Researcher: The target is a DUF2087 domain-containing protein from Bacillota. Its site is largely helical, with neighbouring loops, and the binder is an 83-residue minibinder.

Target sequence: MEQKLNIKRFLDDSGRITQLPQKQKVRYALLEYLAEKFEIDCSYTERDVNDICNKWHTFEDYFLLRRELVDNGLLCRERDDSIYWKVPINTKERKVNDEY

Starting binder: MKEYKELARIAQQFYNGNLPASDLLDFLEGFYGEYRKEILEDVRQMVKKIIKVARQYKAAPSSNLMWHIQYRAKYLVEYLEEQ

This is the structural model for those sequences.
Amino acid sequence: MEQKLNIKRFLDDSGRITQLPQKQKVRYALLEYLAEKFEIDCSYTERDVNDICNKWHTFEDYFLLRRELVDNGLLCRERDDSIYWKVPINTKERKVNDEY
Amino acid sequence: MKEYKELARIAQQFYNGNLPASDLLDFLEGFYGEYRKEILEDVRQMVKKIIKVARQYKAAPSSNLMWHIQYRAKYLVEYLEEQ
């Protein structure tokens, strides 16, 4: 309840992020919201990630948002390539561990 | 580019509390004016954004604006160290 209220104050009427919150828990919730704009089982180029970030924020800092998504484990990146993907954290669907 | 070493040094001094935001702003404005066409696009964008927030801080200081300068300065240092 309060978490949804906190992130709404950081969104404009179009649902774009207007600034990063200082409180880490609120910032993480806002990043989860941004991650929802990415589809599971899709891979993205770095430009694709930048474009999605640019669509959903207003302060001209896609680099910050992209770095935040990766650092908080909401997107994964290949070490040698600029390919990104969203990994589901749903414990009911453990695709990596269950295929062993 | 050897200029990135100096940029990282200045941003690190600021982040460590050893340089006022006004001195960071003066350095970044000079750096951007001199090197904007020669530096990597990501560096250019990060420097440009820090300048914008630092100007806002100079005009109306607040702890929120200071945090936003500091947070971006940290990422700039980390990015330059990866290059």

Modeller: Every structure and outcome here is computed, and none is measured. Each trial alters the binder and is compared with the reference, the best design so far.

Researcher: What do Q45V and Y71I do? In helix 3, Q45 grazes target Y62; in helix 4, Y71 rests on target L64 and E68, hydrogen-bonding to the latter.

Modeller: Together they are predicted to boost binding greatly, and both enter the reference. V45 packs against target Y62, I71 keeps target L64, and binder W67, Y75 and E82 gain contacts with target P21, D71 and R77, respectively. Compact hydrophobic side chains may let the helices settle better, though this trial cannot divide the credit.

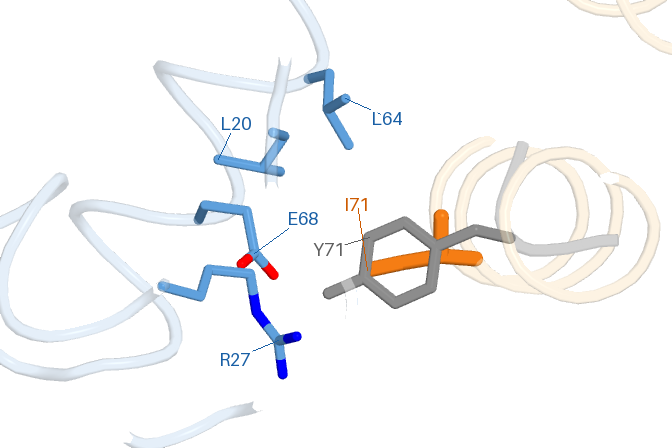
Y71I near target L20, R27, L64 and E68, with the old side chain gray, the new one orange and target residues blue. Throughout, dashed lines are the polar contacts of just the one model drawn; the description keeps to bonds found in a majority of the models.

Researcher: And I71N with Y79E? These helix 4 residues touch target L64 and F63, respectively.

Modeller: That variant is a far poorer predicted binder. N71 trades target L64 for a hydrogen bond to target E68. E79 keeps its contact and adds a salt bridge to target R67, while binder E82 sits near the like-charged target D81. Lost hydrophobic packing could be responsible, but neither substitution is isolated.

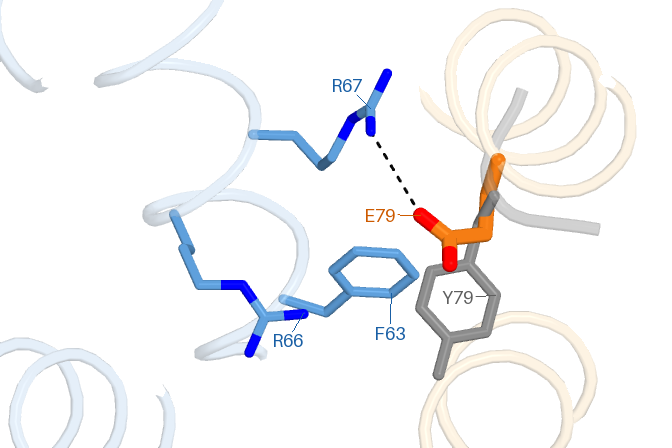
Y79E beside target F63, R66 and R67.

Researcher: V45 lies against target Y62. What about V45M?

Modeller: It is predicted to diminish binding. Methionine still reaches that ring, but binder Y75 loses its hydrogen bond to target D71. The longer side chain may shift how the binder sits.

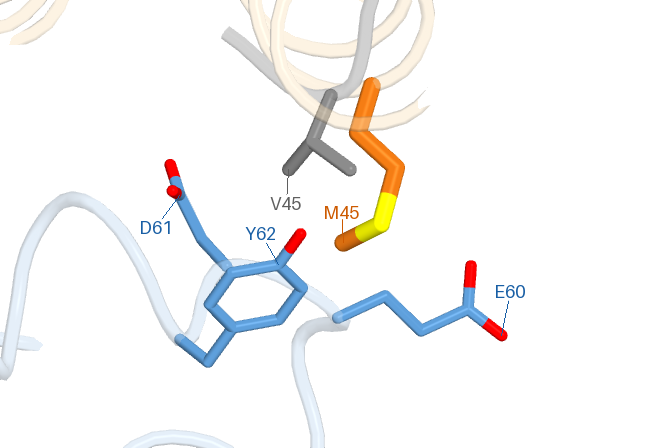
V45M with target E60, D61 and Y62.

Researcher: Y75, in helix 4, packs against target L64, R67, E68 and D71, hydrogen-bonding to both acids. How does Y75R fare?

Modeller: It is predicted to be strongly deleterious. No reliable bound arrangement emerges, so the new contacts are unknown. A charge complementary to the acids apparently cannot replace the tyrosine.

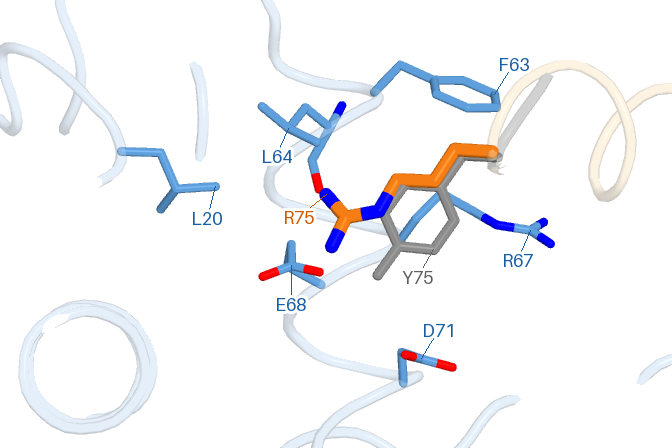
Y75R laid onto the reference pose, near target F63, L64, R67, E68 and D71.

Researcher: What about A60E with H68N? A60, in a loop, has no stable target contact; H68, in helix 4, hydrogen-bonds to the backbone of target L20.

Modeller: The pair is predicted to diminish binding sharply. Binder E60 likewise finds no lasting partner, and N68 only brushes target L20. The lost hydrogen bond is a plausible cause, although the loop substitution may contribute.

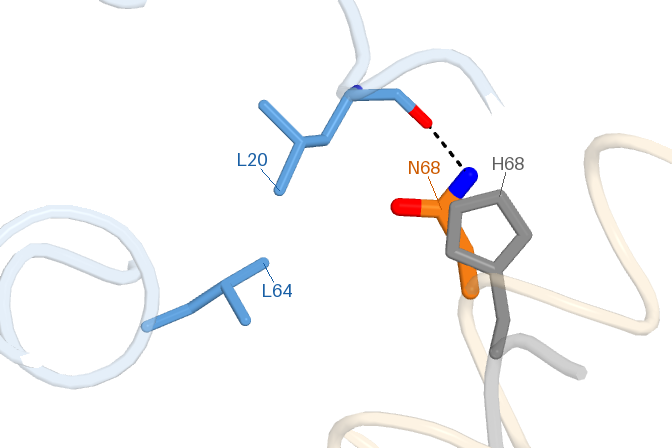
H68N beside target L20 and L64.

Researcher: M46, in helix 3, contacts target F63 and L64. What does M46L do?

Modeller: It is predicted to be neutral, so the reference stands. Leucine retains only target F63, suggesting that methionine's extra reach adds little.

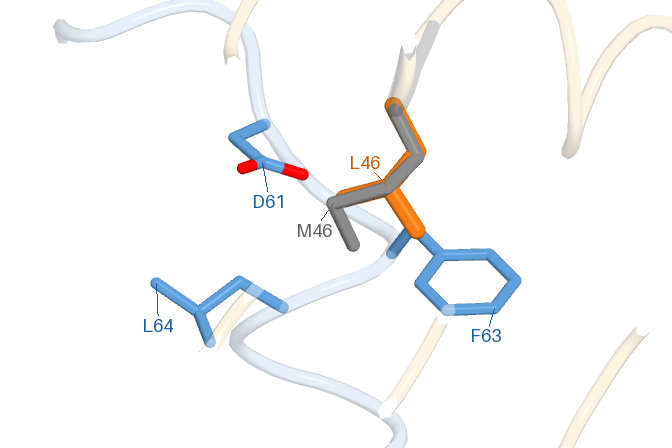
M46L with target D61, F63 and L64.

Researcher: And Y75L with Y79F? Y75 bonds to target E68 and D71, while Y79 leans on target F63.

Modeller: This is a much poorer predicted binder. F79 keeps its contact and L75 touches target L64 and R67, but the bonds to both acids disappear, as does binder H68's bond to target L20. The contacts point toward position 75, without separating the substitutions.

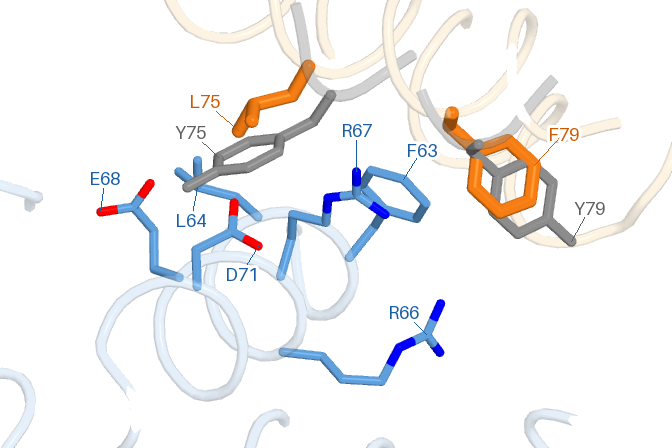
Y75L and Y79F among target F63, L64, R67, E68 and D71.

Researcher: A8, in helix 1, has no consistent contact with the target. How about A8L?

Modeller: Predicted binding is essentially unchanged, and alanine stays. Leucine does not engage the target either, which probably explains why.

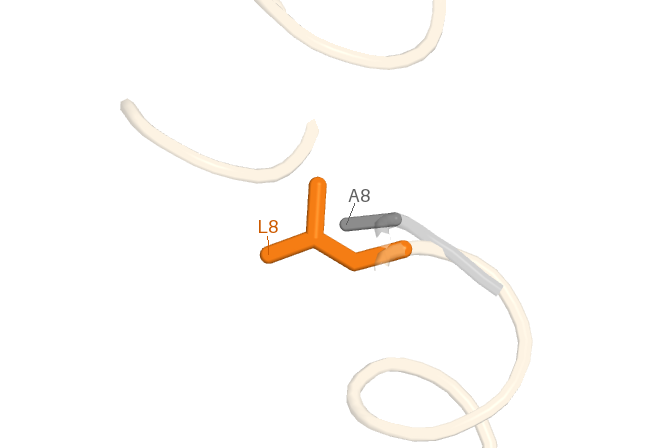
A8L, with no target residue close enough to draw.

Researcher: What happens with D42N in helix 3? D42 forms a salt bridge with target R66, hydrogen-bonds to target Y62, touches target F63 and lies near the acidic target E46.

Modeller: The substitution is predicted to be deleterious. N42 still touches target F63 and now bonds to target E46, but loses the salt bridge and the original hydrogen bond. Those seem to be worth more than relief from charge repulsion.

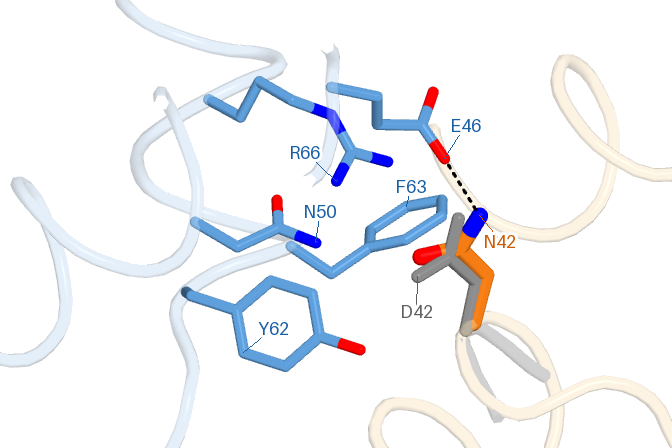
D42N among target E46, Y62, F63 and R66.

Researcher: K49, also in helix 3, bonds to the backbone of target F59 and rests against target D61. What about K49N?

Modeller: It gives a better predicted binder, which becomes the reference. N49 stays against target D61 and bonds to the backbone of target E60, while binder K52 takes over the bond to target F59. The shorter amide may allow both residues to engage this loop.

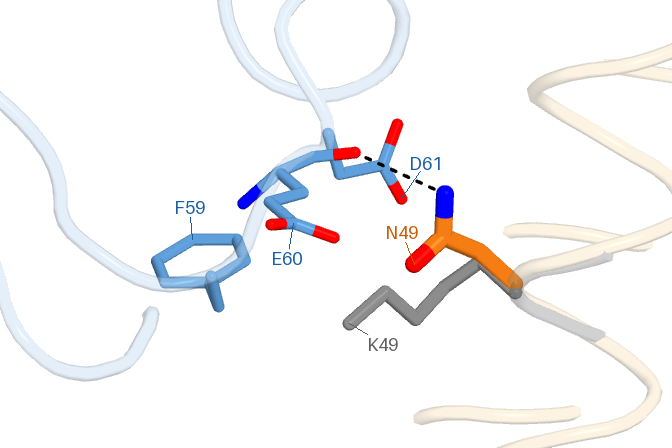
K49N beside target F59, E60 and D61.

Researcher: And Y75A, where the tyrosine spans target L64, R67, E68 and D71?

Modeller: That is predicted to diminish binding greatly. Alanine only skims target F63 and R67. Removing the ring and hydroxyl probably leaves a gap and deprives the acids of a partner.

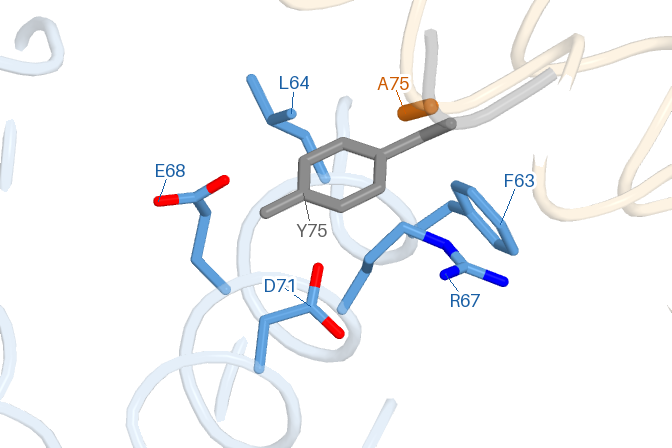
Y75A with target F63, L64, R67, E68 and D71.

Researcher: How does V45Y with Y75M fare? V45 touches target Y62, and Y75 covers that same helical patch.

Modeller: The combination is predicted to be highly deleterious. Y45 adds packing and backbone hydrogen bonds at target E60 and D61, while M75 contacts target F63, L64 and R67 but neither acid. Binder D42 and E82 lose salt bridges to target R66 and R77, and binder R72 leaves target L64. Either substitution could be disturbing the wider fit.

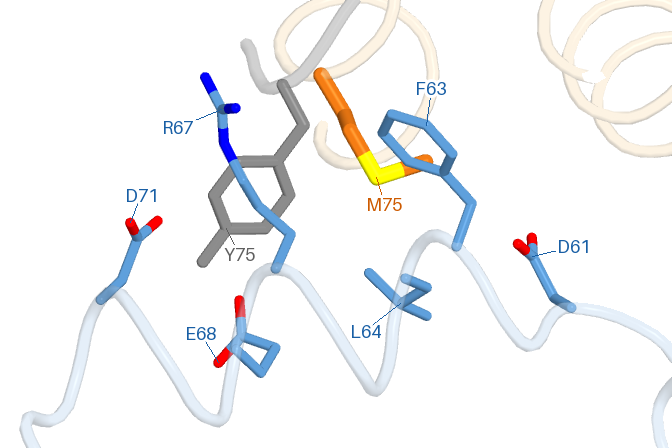
Y75M near target F63, L64, R67, E68 and D71.

Researcher: What of M46Y with R72Y? M46 touches target F63; R72, in helix 4, forms a salt bridge with target D61 and contacts target L64.

Modeller: The result is a far poorer predicted binder. Its placement is too uncertain to assign contacts. Crowding by two rings, or loss of the salt bridge, might be responsible.

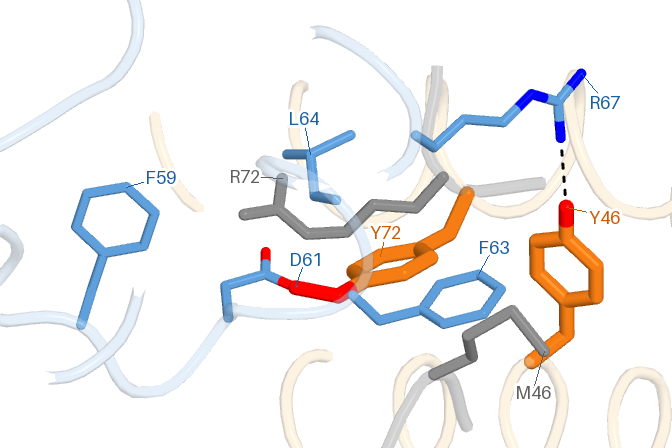
R72Y and M46Y with target F59, D61, F63 and L64.

Researcher: Y75 lies against target L64 and R67 and bonds to target E68 and D71. What does Y75K do?

Modeller: It is predicted to diminish binding severely, and no dependable placement emerges from which to read contacts. Like arginine, flexible, charged lysine probably cannot reproduce the fit of the ring and its hydroxyl.

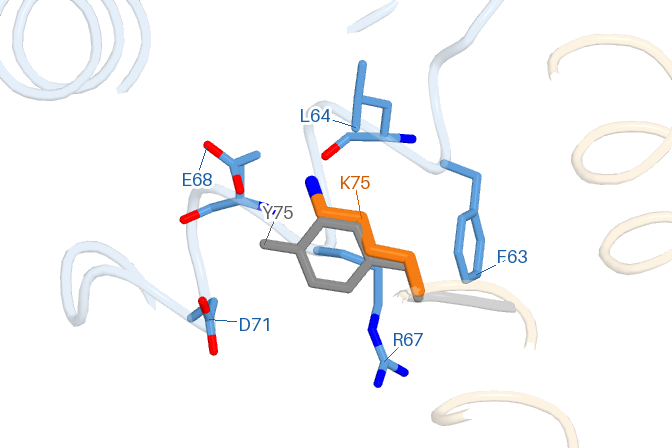
Y75K laid onto the reference pose, near target F63, L64, R67, E68 and D71.

Researcher: And K74R with Y79E, both in helix 4? K74 scarcely reaches target D71, and Y79 sits against target F63.

Modeller: Together they are predicted to be neutral, and neither is kept. R74 and E79 form salt bridges with target D71 and R67, and the contact with target F63 remains. Exposed charge pairs may only repay the cost of shedding water. This also hints that I71N drove the earlier loss with Y79E, unless R74 compensates here.

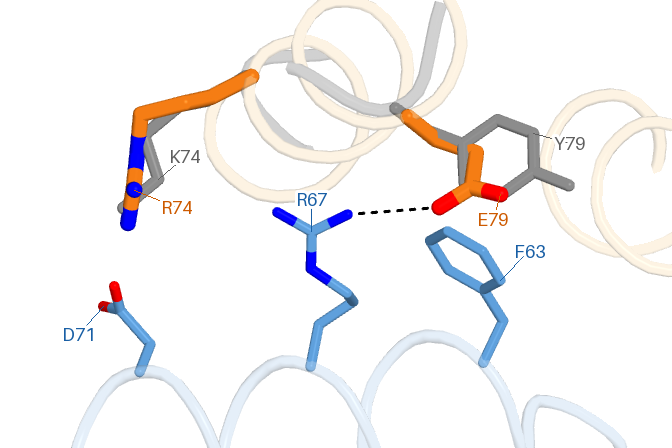
Y79E and K74R with target F63, R67 and D71.

Researcher: What does I71Y do in this reference, where I71 contacts target L64?

Modeller: It is predicted to diminish binding. Yet tyrosine packs against target L20, L64 and E68 and hydrogen-bonds to target R27 and E68, so the contacts do not explain the result. The comparison does show a predicted preference for isoleucine with no other substitution made alongside.

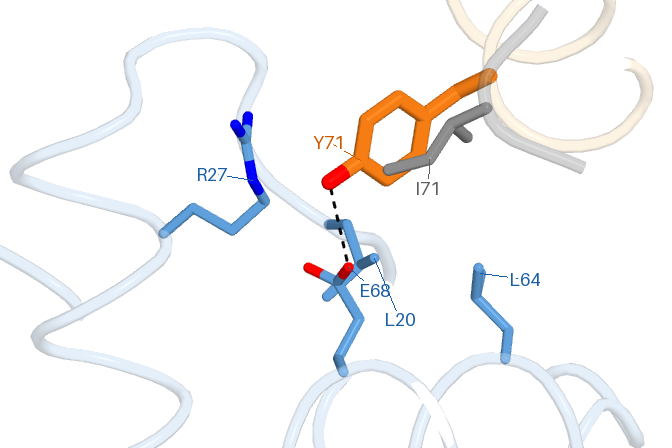
I71Y among target L20, R27, L64 and E68.

Researcher: E41, in helix 3, lightly touches target Y62. How about E41Y?

Modeller: It is an equally good predicted binder, more or less, and the reference stays. Y41 lies against target Y62, and binder K74 gains a salt bridge to target D71, apparently with little net benefit.

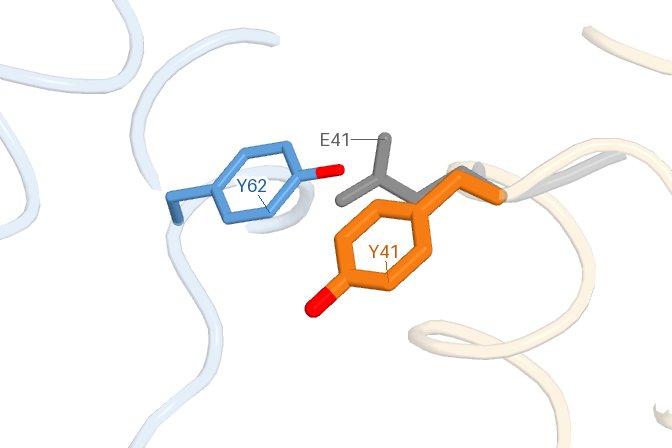
E41Y beside target Y62.

Researcher: And M46S, where methionine contacts target F63?

Modeller: It is predicted to be beneficial and joins the reference. Serine retains the contact, binder Y75 now reaches target F63 too, and binder K74 pairs with target D71. Since leucine makes no difference here, a distinctly smaller side chain may be what permits a closer fit.

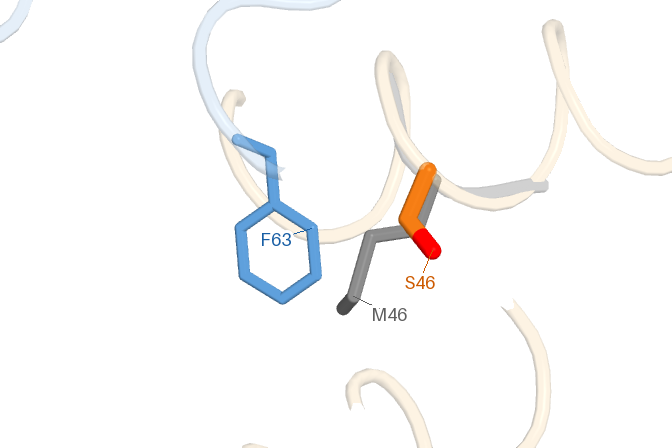
M46S beside target F63.

Researcher: Which design comes out best overall?

Modeller: The one carrying Q45V, M46S, K49N and Y71I is a far better predicted binder than the start, with a confidently modelled interface.

Its sequence: MKEYKELARIAQQFYNGNLPASDLLDFLEGFYGEYRKEILEDVRVSVKNIIKVARQYKAAPSSNLMWHIQIRAKYLVEYLEEQ

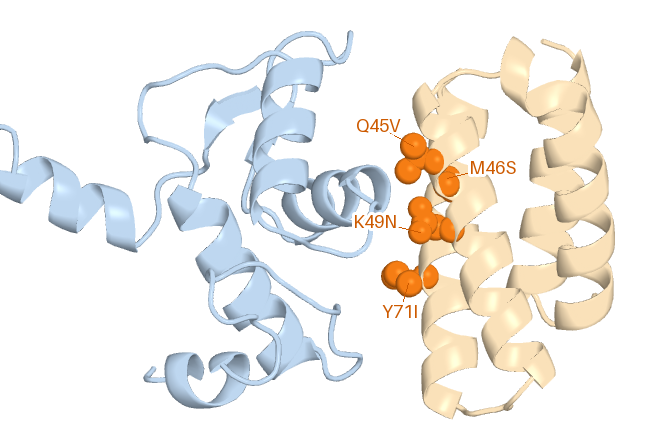
The final complex, with the target pale blue, the binder pale orange and side chains that differ from the start as orange spheres.

Researcher: What does this target want from a binder?

Modeller: The predictions favor tyrosine at binder position 75, with its ring against target F63, L64 and R67 and hydrogen bonds to target E68 and D71. They also favor aspartate at 42 facing target R66, compact hydrophobic residues at 45 and 71, a small serine at 46 and asparagine at 49 for the target's loop backbone. Binder H68 and R72 look worth keeping, though the evidence comes from paired substitutions. The predictions argue against replacing Y75, neutralizing D42 or enlarging positions 45 and 71, even when a substitution brings new contacts.